# Substitutions in a minibinder against the bacterial beta sliding clamp

This site on the bacterial beta sliding clamp posed a mixed chemical problem. Two exposed strand edges offered backbone hydrogen bonds, while the neighboring surface interspersed aromatic and aliphatic side chains with charged ones. A binder had to pair with the strands and cover the nonpolar surface without leaving buried polar groups unpartnered.

Target sequence: MKIQGDYFEMVFPRPDYEFPDYRRILPTSFKTILEVNREELLETVNRSLGADKVRLTREDGVLSITGKIGEGNFTHKVNVAGEGEMKATYNPKFLRDALIAMDSELVTIGFVETNSPLQMTPEDGEGEKYLVMPIRDI

Starting binder sequence: DEEDFDWLEYLKGFLEYAAENGPNPERAARALRKLEELESEGRDVDFAIIYRVNDDGEVVITIRFVDD

Structure prediction before any mutation:
Amino acid sequence: MKIQGDYFEMVFPRPDYEFPDYRRILPTSFKTILEVNREELLETVNRSLGADKVRLTREDGVLSITGKIGEGNFTHKVNVAGEGEMKATYNPKFLRDALIAMDSELVTIGFVETNSPLQMTPEDGEGEKYLVMPIRDI
Amino acid sequence: DEEDFDWLEYLKGFLEYAAENGPNPERAARALRKLEELESEGRDVDFAIIYRVNDDGEVVITIRFVDD
């Protein structure tokens, strides 16, 4: 997998160091938990990459991905299962990167609130959590 | 009512810690400088975090961000 931009990795040994408090990056509860086909969502996100940001909205069993390219608006829809509503804005490149990194058929999306990270977890992943920070544009 | 976690403050603290204690301190310091530059320009900082626990029980955190 080709990685664009800056990245770095830090390994924290079993001794319990509190700073940085890495345990606080994980959401403690979710308002909304959705399940979606990974390849279907990835295809939809790929069609949205022309936009600098996309709005994800879940209503009535459908996840909508809305964005703007120039003066044109688009909406793409993906069927989702699960409970709860969501509304938040994200960089579609990070959504793509998380989905590409997975190899699962299904992805679980955990949503807390508009200004909190979105958590994506592969259905059969072992403790992997992908956190995508929202764009504050609400 | 929701807990308000300051993700930018967390990212800065993580990079400062990595610049002092990490395996690649120059890279962490450069990332911190870039983050501060973006912040001073009033630009949003886009980043993603991968949290996992490896087979030895160690917490592994990977942070990615994209420069526009």

All structures and effects on binding were computed, not measured. The 68-residue binder paired its first strand with target K129 and L131 and its second with target F8, M10 and F12, while its first helix covered target F12, P20 and I25. Each variant was made from the best design so far, the parent sequence. Residues belong to the binder unless identified as the target's.

(1) W7Y replaced a first-helix tryptophan that lay against target I25, P117 and M133. Predicted binding rose sharply, and the variant became the parent sequence. Y7 kept all three contacts and added a hydrogen bond to the backbone of target I25. The phenol probably suited this position because it could both cover nonpolar surface and satisfy a backbone group.

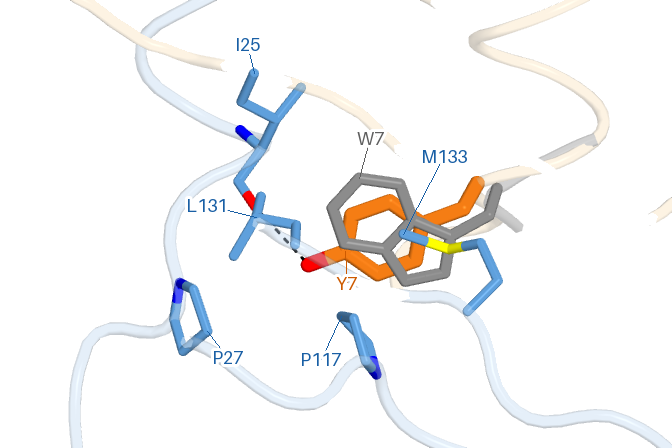
W7Y is shown with the old side chain in gray, the new one in orange, and target residues including I25, P117 and M133 in blue. The close-ups each come from a single predicted structure, whose polar contacts are dashed; the description keeps to bonds found in a majority of the models.

(2) D44E/I50R altered a loop aspartate salt-bridged to target R136 and a first-strand isoleucine touching target E128 and Y130. The parent sequence was predicted to remain much the better binder. R50 formed a salt bridge with target E128 and a hydrogen bond to target Y130, but the bridges from position 44 to target R136 and from R27 to target D6 disappeared. Those losses may have outweighed the gains.

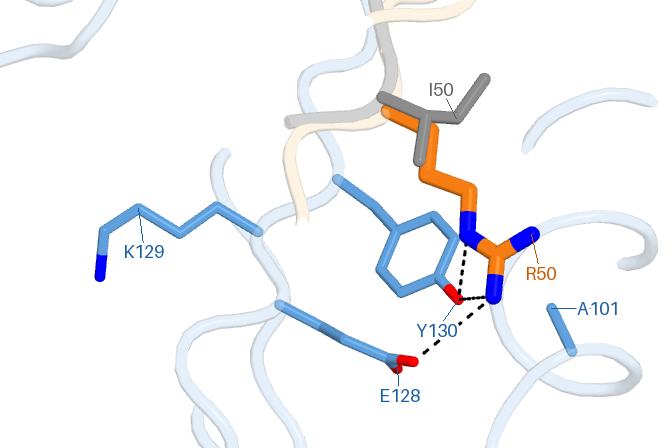
I50R is shown beside target E128, K129 and Y130.

(3) A31V/R43W/R52Y changed a second-helix alanine against target F8, a loop arginine grazing target R136 and a first-strand arginine against target E128. In the model, the combination severely impaired binding. No reliable bound arrangement emerged, so contacts could not explain the result.

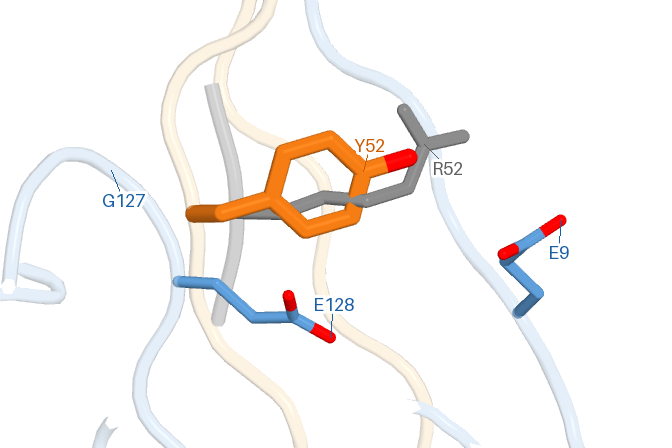
R52Y is shown near target E9, G127 and E128.

(4) I50R/D67P replaced the isoleucine on target E128 and Y130 and a C-terminal loop aspartate close to the similarly charged target D6. Predicted association was favored over that of the parent sequence, and both substitutions were carried forward. The binder shifted, R50 made the same polar contacts as in variant 2, and P67 settled against target K93 and F94. The contrast with variant 2 pointed to the accompanying substitutions: exchanging charge repulsion for proline packing plausibly helped, as might retaining D44.

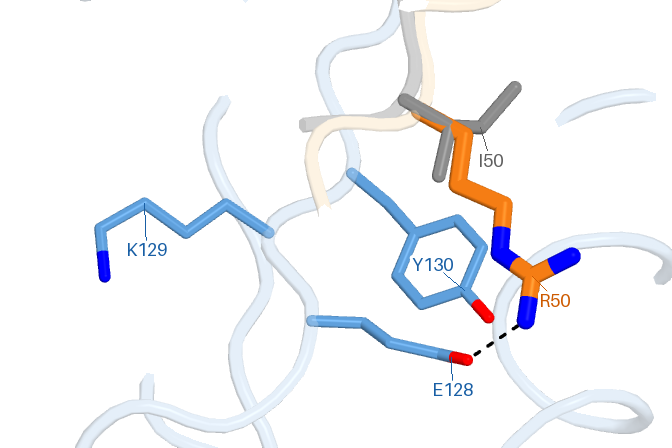
I50R is shown with target E128, K129 and Y130.

(5) F47Y added a hydroxyl to a loop residue that touched target M133 and paired with its backbone. The model rated the variant an inferior binder. Y47 preserved both interactions, so its contacts did not explain the decline; the cost of desolvating an unpartnered hydroxyl was one possibility.

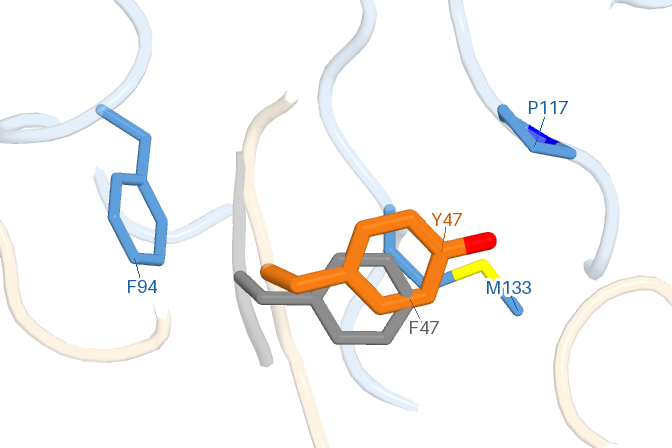
F47Y is shown among target F94, P117 and M133.

(6) E2R/Y51W/R64S changed a loop glutamate with no stable contact, a first-strand tyrosine on target L26 and K129, and a second-strand arginine on target Y7. Modelled binding moved upward, and this variant became the parent sequence. W51 kept the tyrosine's contacts and reached target G127, with which V53 gained a backbone hydrogen bond. R2 and S64 made little contact. The larger ring and extended strand pairing offered a likely explanation, although no substitution was tested alone.

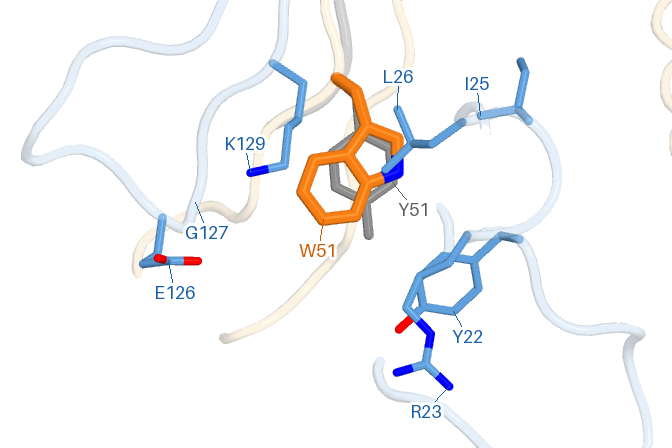
Y51W is shown with target L26, G127 and K129.

(7) K34V shortened a second-helix lysine resting on target F8. The parent sequence was expected to bind far better. V34 made no lasting contact, suggesting that the lysine's long methylene chain had supplied reach toward the ring. Valine is also less favorable in helices.

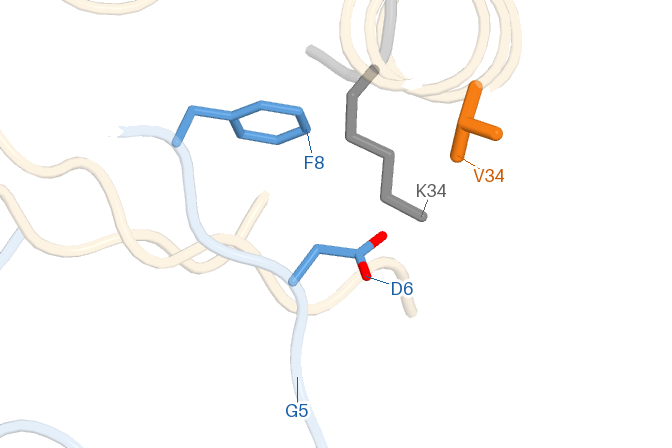
K34V is shown near target G5, D6 and F8.

(8) D46T replaced a loop aspartate lying against target F94 and I135. It was predicted to impair binding greatly. T46 kept both contacts and added a hydrogen bond to the backbone of target M133, but Y7 and Y10 lost theirs to the backbones of target I25 and R24. The local gain may have come at the first helix's expense.

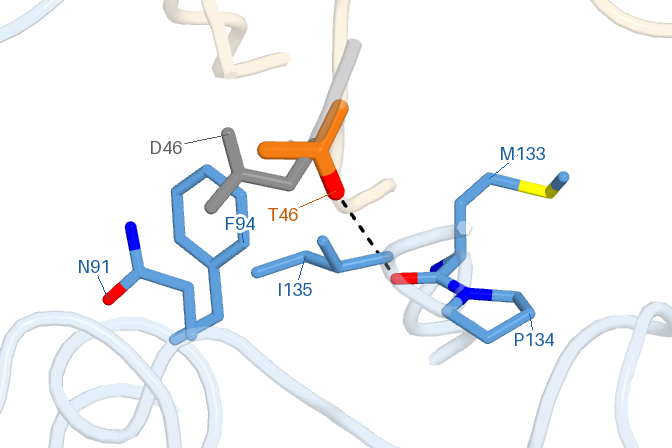
D46T is shown with target F94, M133 and I135.

(9) D46T/F47Y changed adjacent loop residues that together touched target F94, M133 and I135. Computed association was strongly disfavored relative to the parent sequence. T46 again bonded to the backbone of target M133, and Y47 kept the phenylalanine's contacts. Y10 again lost its hydrogen bond to target R24, a possible cost common to both threonine variants.

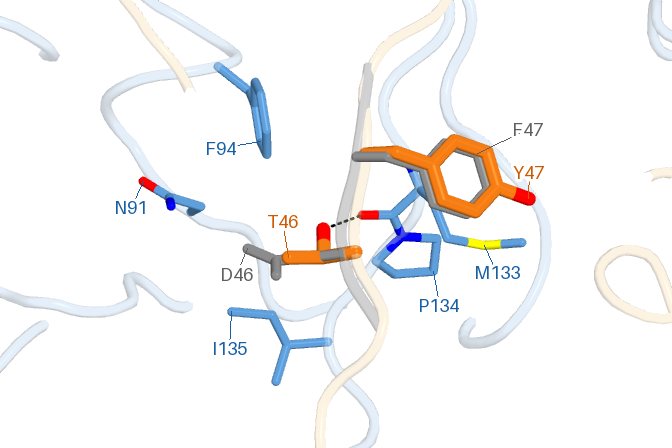
D46T/F47Y is shown beside target F94, M133 and I135.

(10) E58M/I61V altered two second-strand residues, the first on target V11 and P13 and the second on target F12 and I25. The variant proved a far inferior binder in the model. The binder shifted, M58 added contact with target F12, and V61 exchanged target I25 for Y22. L11 also left target I25, so poorer coverage of that residue may have contributed.

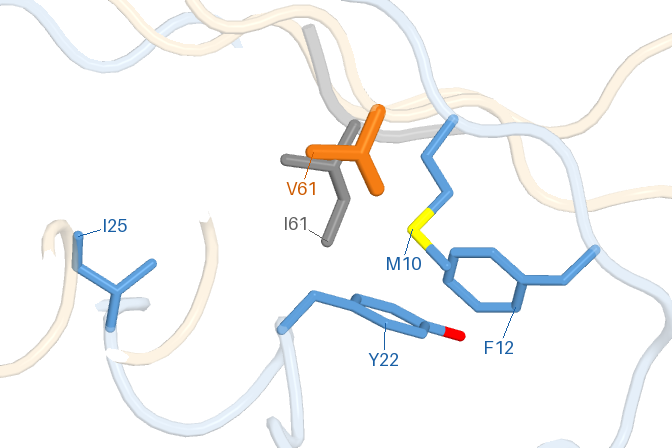
I61V is shown among target M10, F12, Y22 and I25.

(11) F14Y modified a first-helix ring seated on target F12 and I25. Predicted binding fell steeply. Y14 touched target M10, F12, F19, P20 and Y22 but left I25, while Y7 and Y10 lost their hydrogen bonds to target I25 and R24. Accommodating a hydroxyl in this nonpolar patch probably displaced the helix, and broader contact did not compensate.

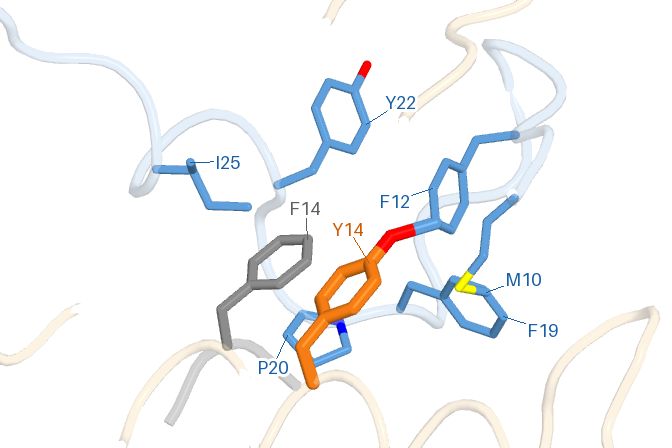
F14Y is shown with target M10, F12, F19, P20, Y22 and I25.

(12) Y10E/F47Y/V66P replaced the first-helix tyrosine bonded to the backbone of target R24, the loop phenylalanine on target M133 and a loop valine on target D6. The model left the parent sequence far ahead as a binder. E10 formed a salt bridge with target R24, Y47 stayed on target M133, and P66 met target F94. Y7 lost its hydrogen bond to target I25. That loss and F47Y, already unfavorable alone, were both possible causes.

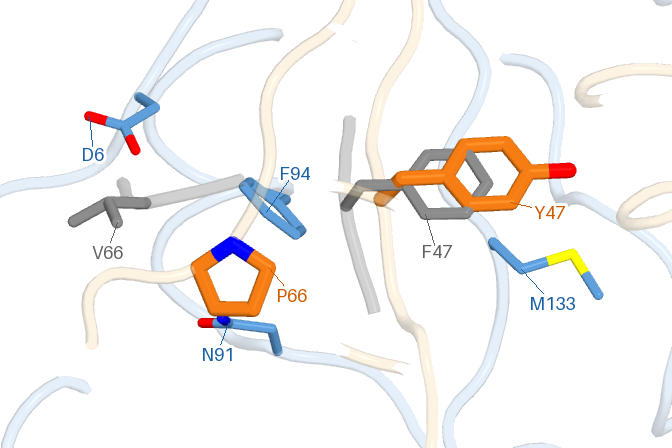
F47Y/V66P is shown near target D6, F94 and M133.

(13) A28S/I63L changed a second-helix alanine that just reached target M10 and a second-strand isoleucine that touched target M10 and paired with the backbone of target F8. The calculation indicated badly impaired binding. The binder could not be placed with confidence, leaving the cause unresolved.

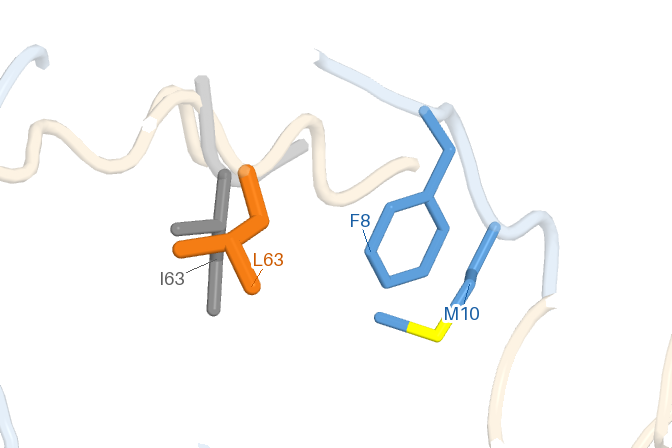
I63L is shown beside target F8 and M10.

(14) F14Y/N24S/A48L altered the ring on target F12 and I25, a loop asparagine touching target M10 and bonded to the backbone of target V11, and a first-strand alanine on target F94. Predicted association was much less favorable than for the parent sequence. L48 extended to target D97 and A98, but S24 lost the asparagine's contacts and Y14 again left target I25. Either loss could have outweighed the added packing.

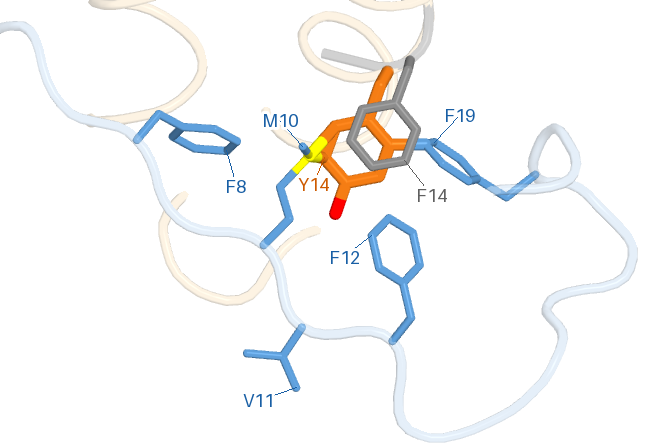
F14Y is shown near target M10, F12 and F19, with the old binder laid onto the new pose.

(15) D1H/F14Y/A18G changed a terminal aspartate without stable contacts, the ring on target F12 and I25, and a first-helix alanine grazing target F19. The result was a markedly poorer predicted binder. H1 remained unengaged, G18 only brushed target M10, and Y14 spread over target M10, F12, P20 and Y22. Both helix hydrogen bonds lost in variant 11 disappeared again, suggesting a similar displacement.

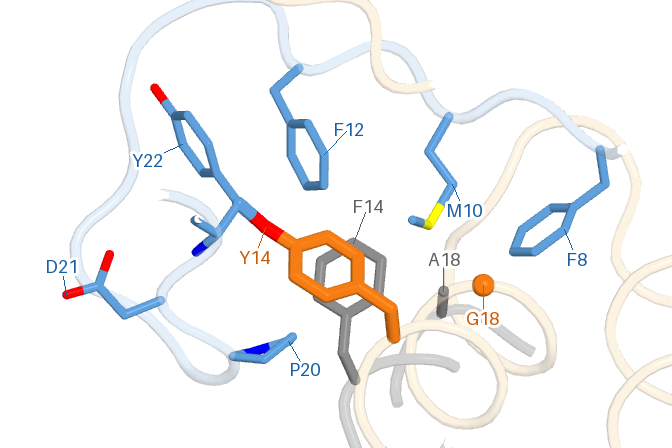
F14Y/A18G is shown near target M10, F12, P20 and Y22, with the old binder laid onto the new pose.

(16) F47Y, at the loop position on target M133, was tested alone in the parent sequence from variant 6. Modelled binding dropped substantially. Local contacts were unchanged, but Y7 lost its hydrogen bond to target I25, and L11 and D44 withdrew from target I25 and I135, respectively. The hydroxyl may therefore have acted indirectly.

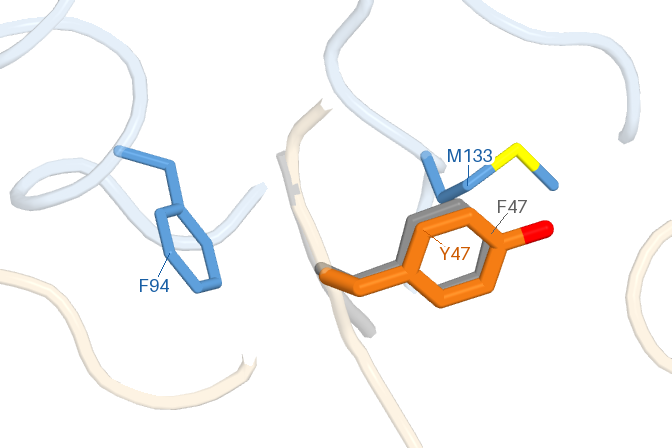
F47Y is shown with target F94 and M133.

(17) D44E/I49L replaced a loop aspartate on target I135 and a first-strand isoleucine spanning target I25 and L131. The parent sequence was predicted to outperform this variant by a wide margin. E44 made only glancing contact, and L49 held target L131 but lost I25. Y7 and Y10 also lost their hydrogen bonds to the target backbone. These chemically conservative changes apparently disturbed a fit that depended on shape.

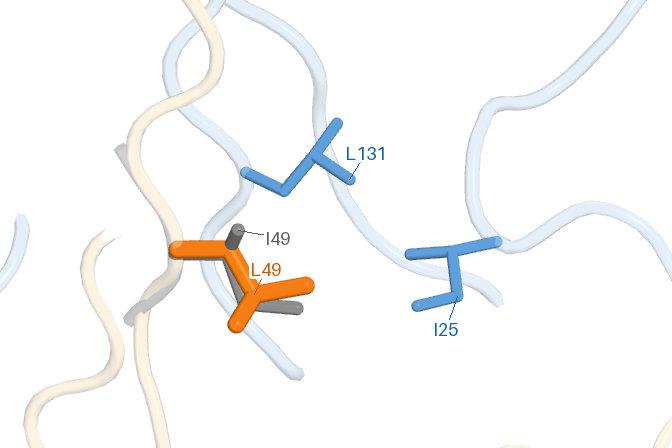
I49L is shown beside target I25 and L131.

(18) A31Y/I49V/W51Q changed the alanine on target F8, the isoleucine on target I25 and L131, and the tryptophan on target L26, G127 and K129. Together they were expected to weaken binding greatly. Y31 hydrogen-bonded to target D6 and Q51 touched target Y22, but all three positions lost their former packing. Backbone pairing at positions 49 and 51 survived, suggesting that it was insufficient without side-chain coverage.

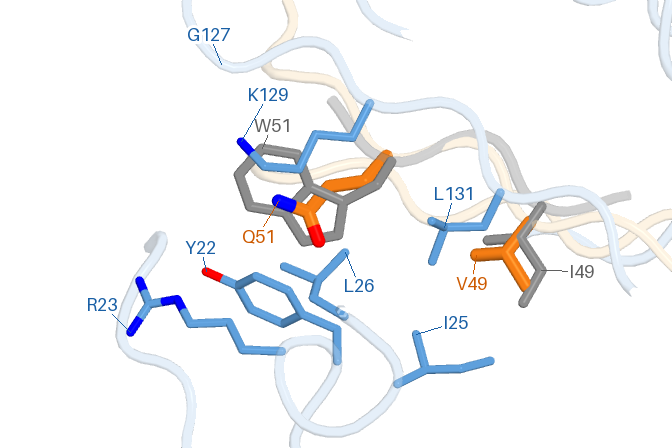
I49V/W51Q is shown among target Y22, I25, L26, K129 and L131.

(19) A48M/I61Q/P67L replaced the alanine on target F94, the isoleucine on target F12 and I25, and the proline on target K93 and F94. Modelled association was heavily disfavored relative to the parent sequence. In a shifted complex, M48 added target V132, Q61 kept only its backbone bond to target M10, and L67 merely grazed target D6. A polar amide in the hydrophobic patch and the lost proline packing were both plausible costs.

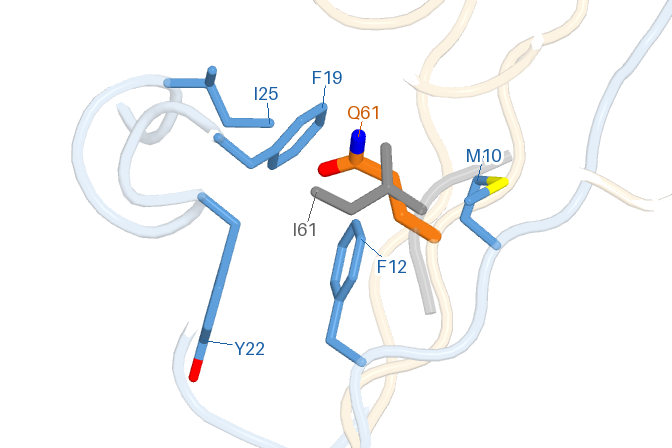
I61Q is shown with target M10, F12, Y22 and I25.

The best design overall was variant 6, which carried E2R/W7Y/I50R/Y51W/R64S/D67P. It was predicted to bind far better than the starting design, and its interface was modelled with confidence.

Final binder sequence: DREDFDYLEYLKGFLEYAAENGPNPERAARALRKLEELESEGRDVDFAIRWRVNDDGEVVITISFVPD

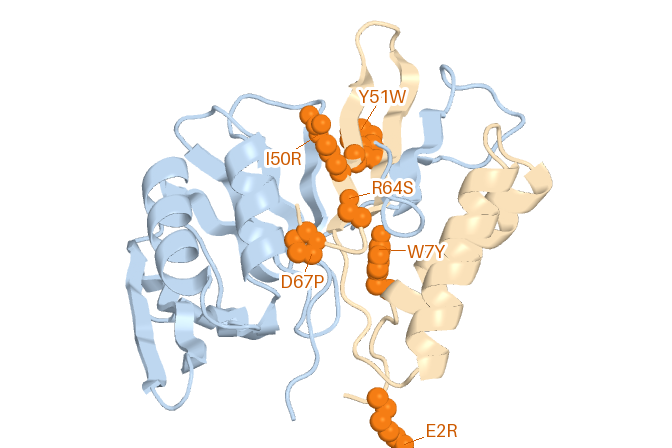
The final complex is shown with the target in pale blue, the binder in pale orange and the side chains that differ from the start as orange spheres.

The predictions favored a binder that paired with both target strand edges, through positions 47, 49, 51 and 53 on one side and 59, 61, 63 and 65 on the other, and that surrounded target I25 with nonpolar L11, F14, I49 and I61. Tyrosine at position 7, bonded to the target backbone, was the only gain isolated by a single substitution; Y10 made a similar bond, and the long K34 side chain reached target F8. As parts of combinations, the predictions also favored arginine at 50 beside target E128, tryptophan at 51 over target L26, and proline at 67 in place of an acid near target D6.

They disfavored hydroxyls on F14 and F47, valine at 34 and threonine at 46. Shorter, differently branched or polar side chains at 49, 51 and 61 also fared poorly, though only tested in combinations. Added contacts did not improve predicted binding when they came at the expense of the first helix's hydrogen bonds to target R24 and I25.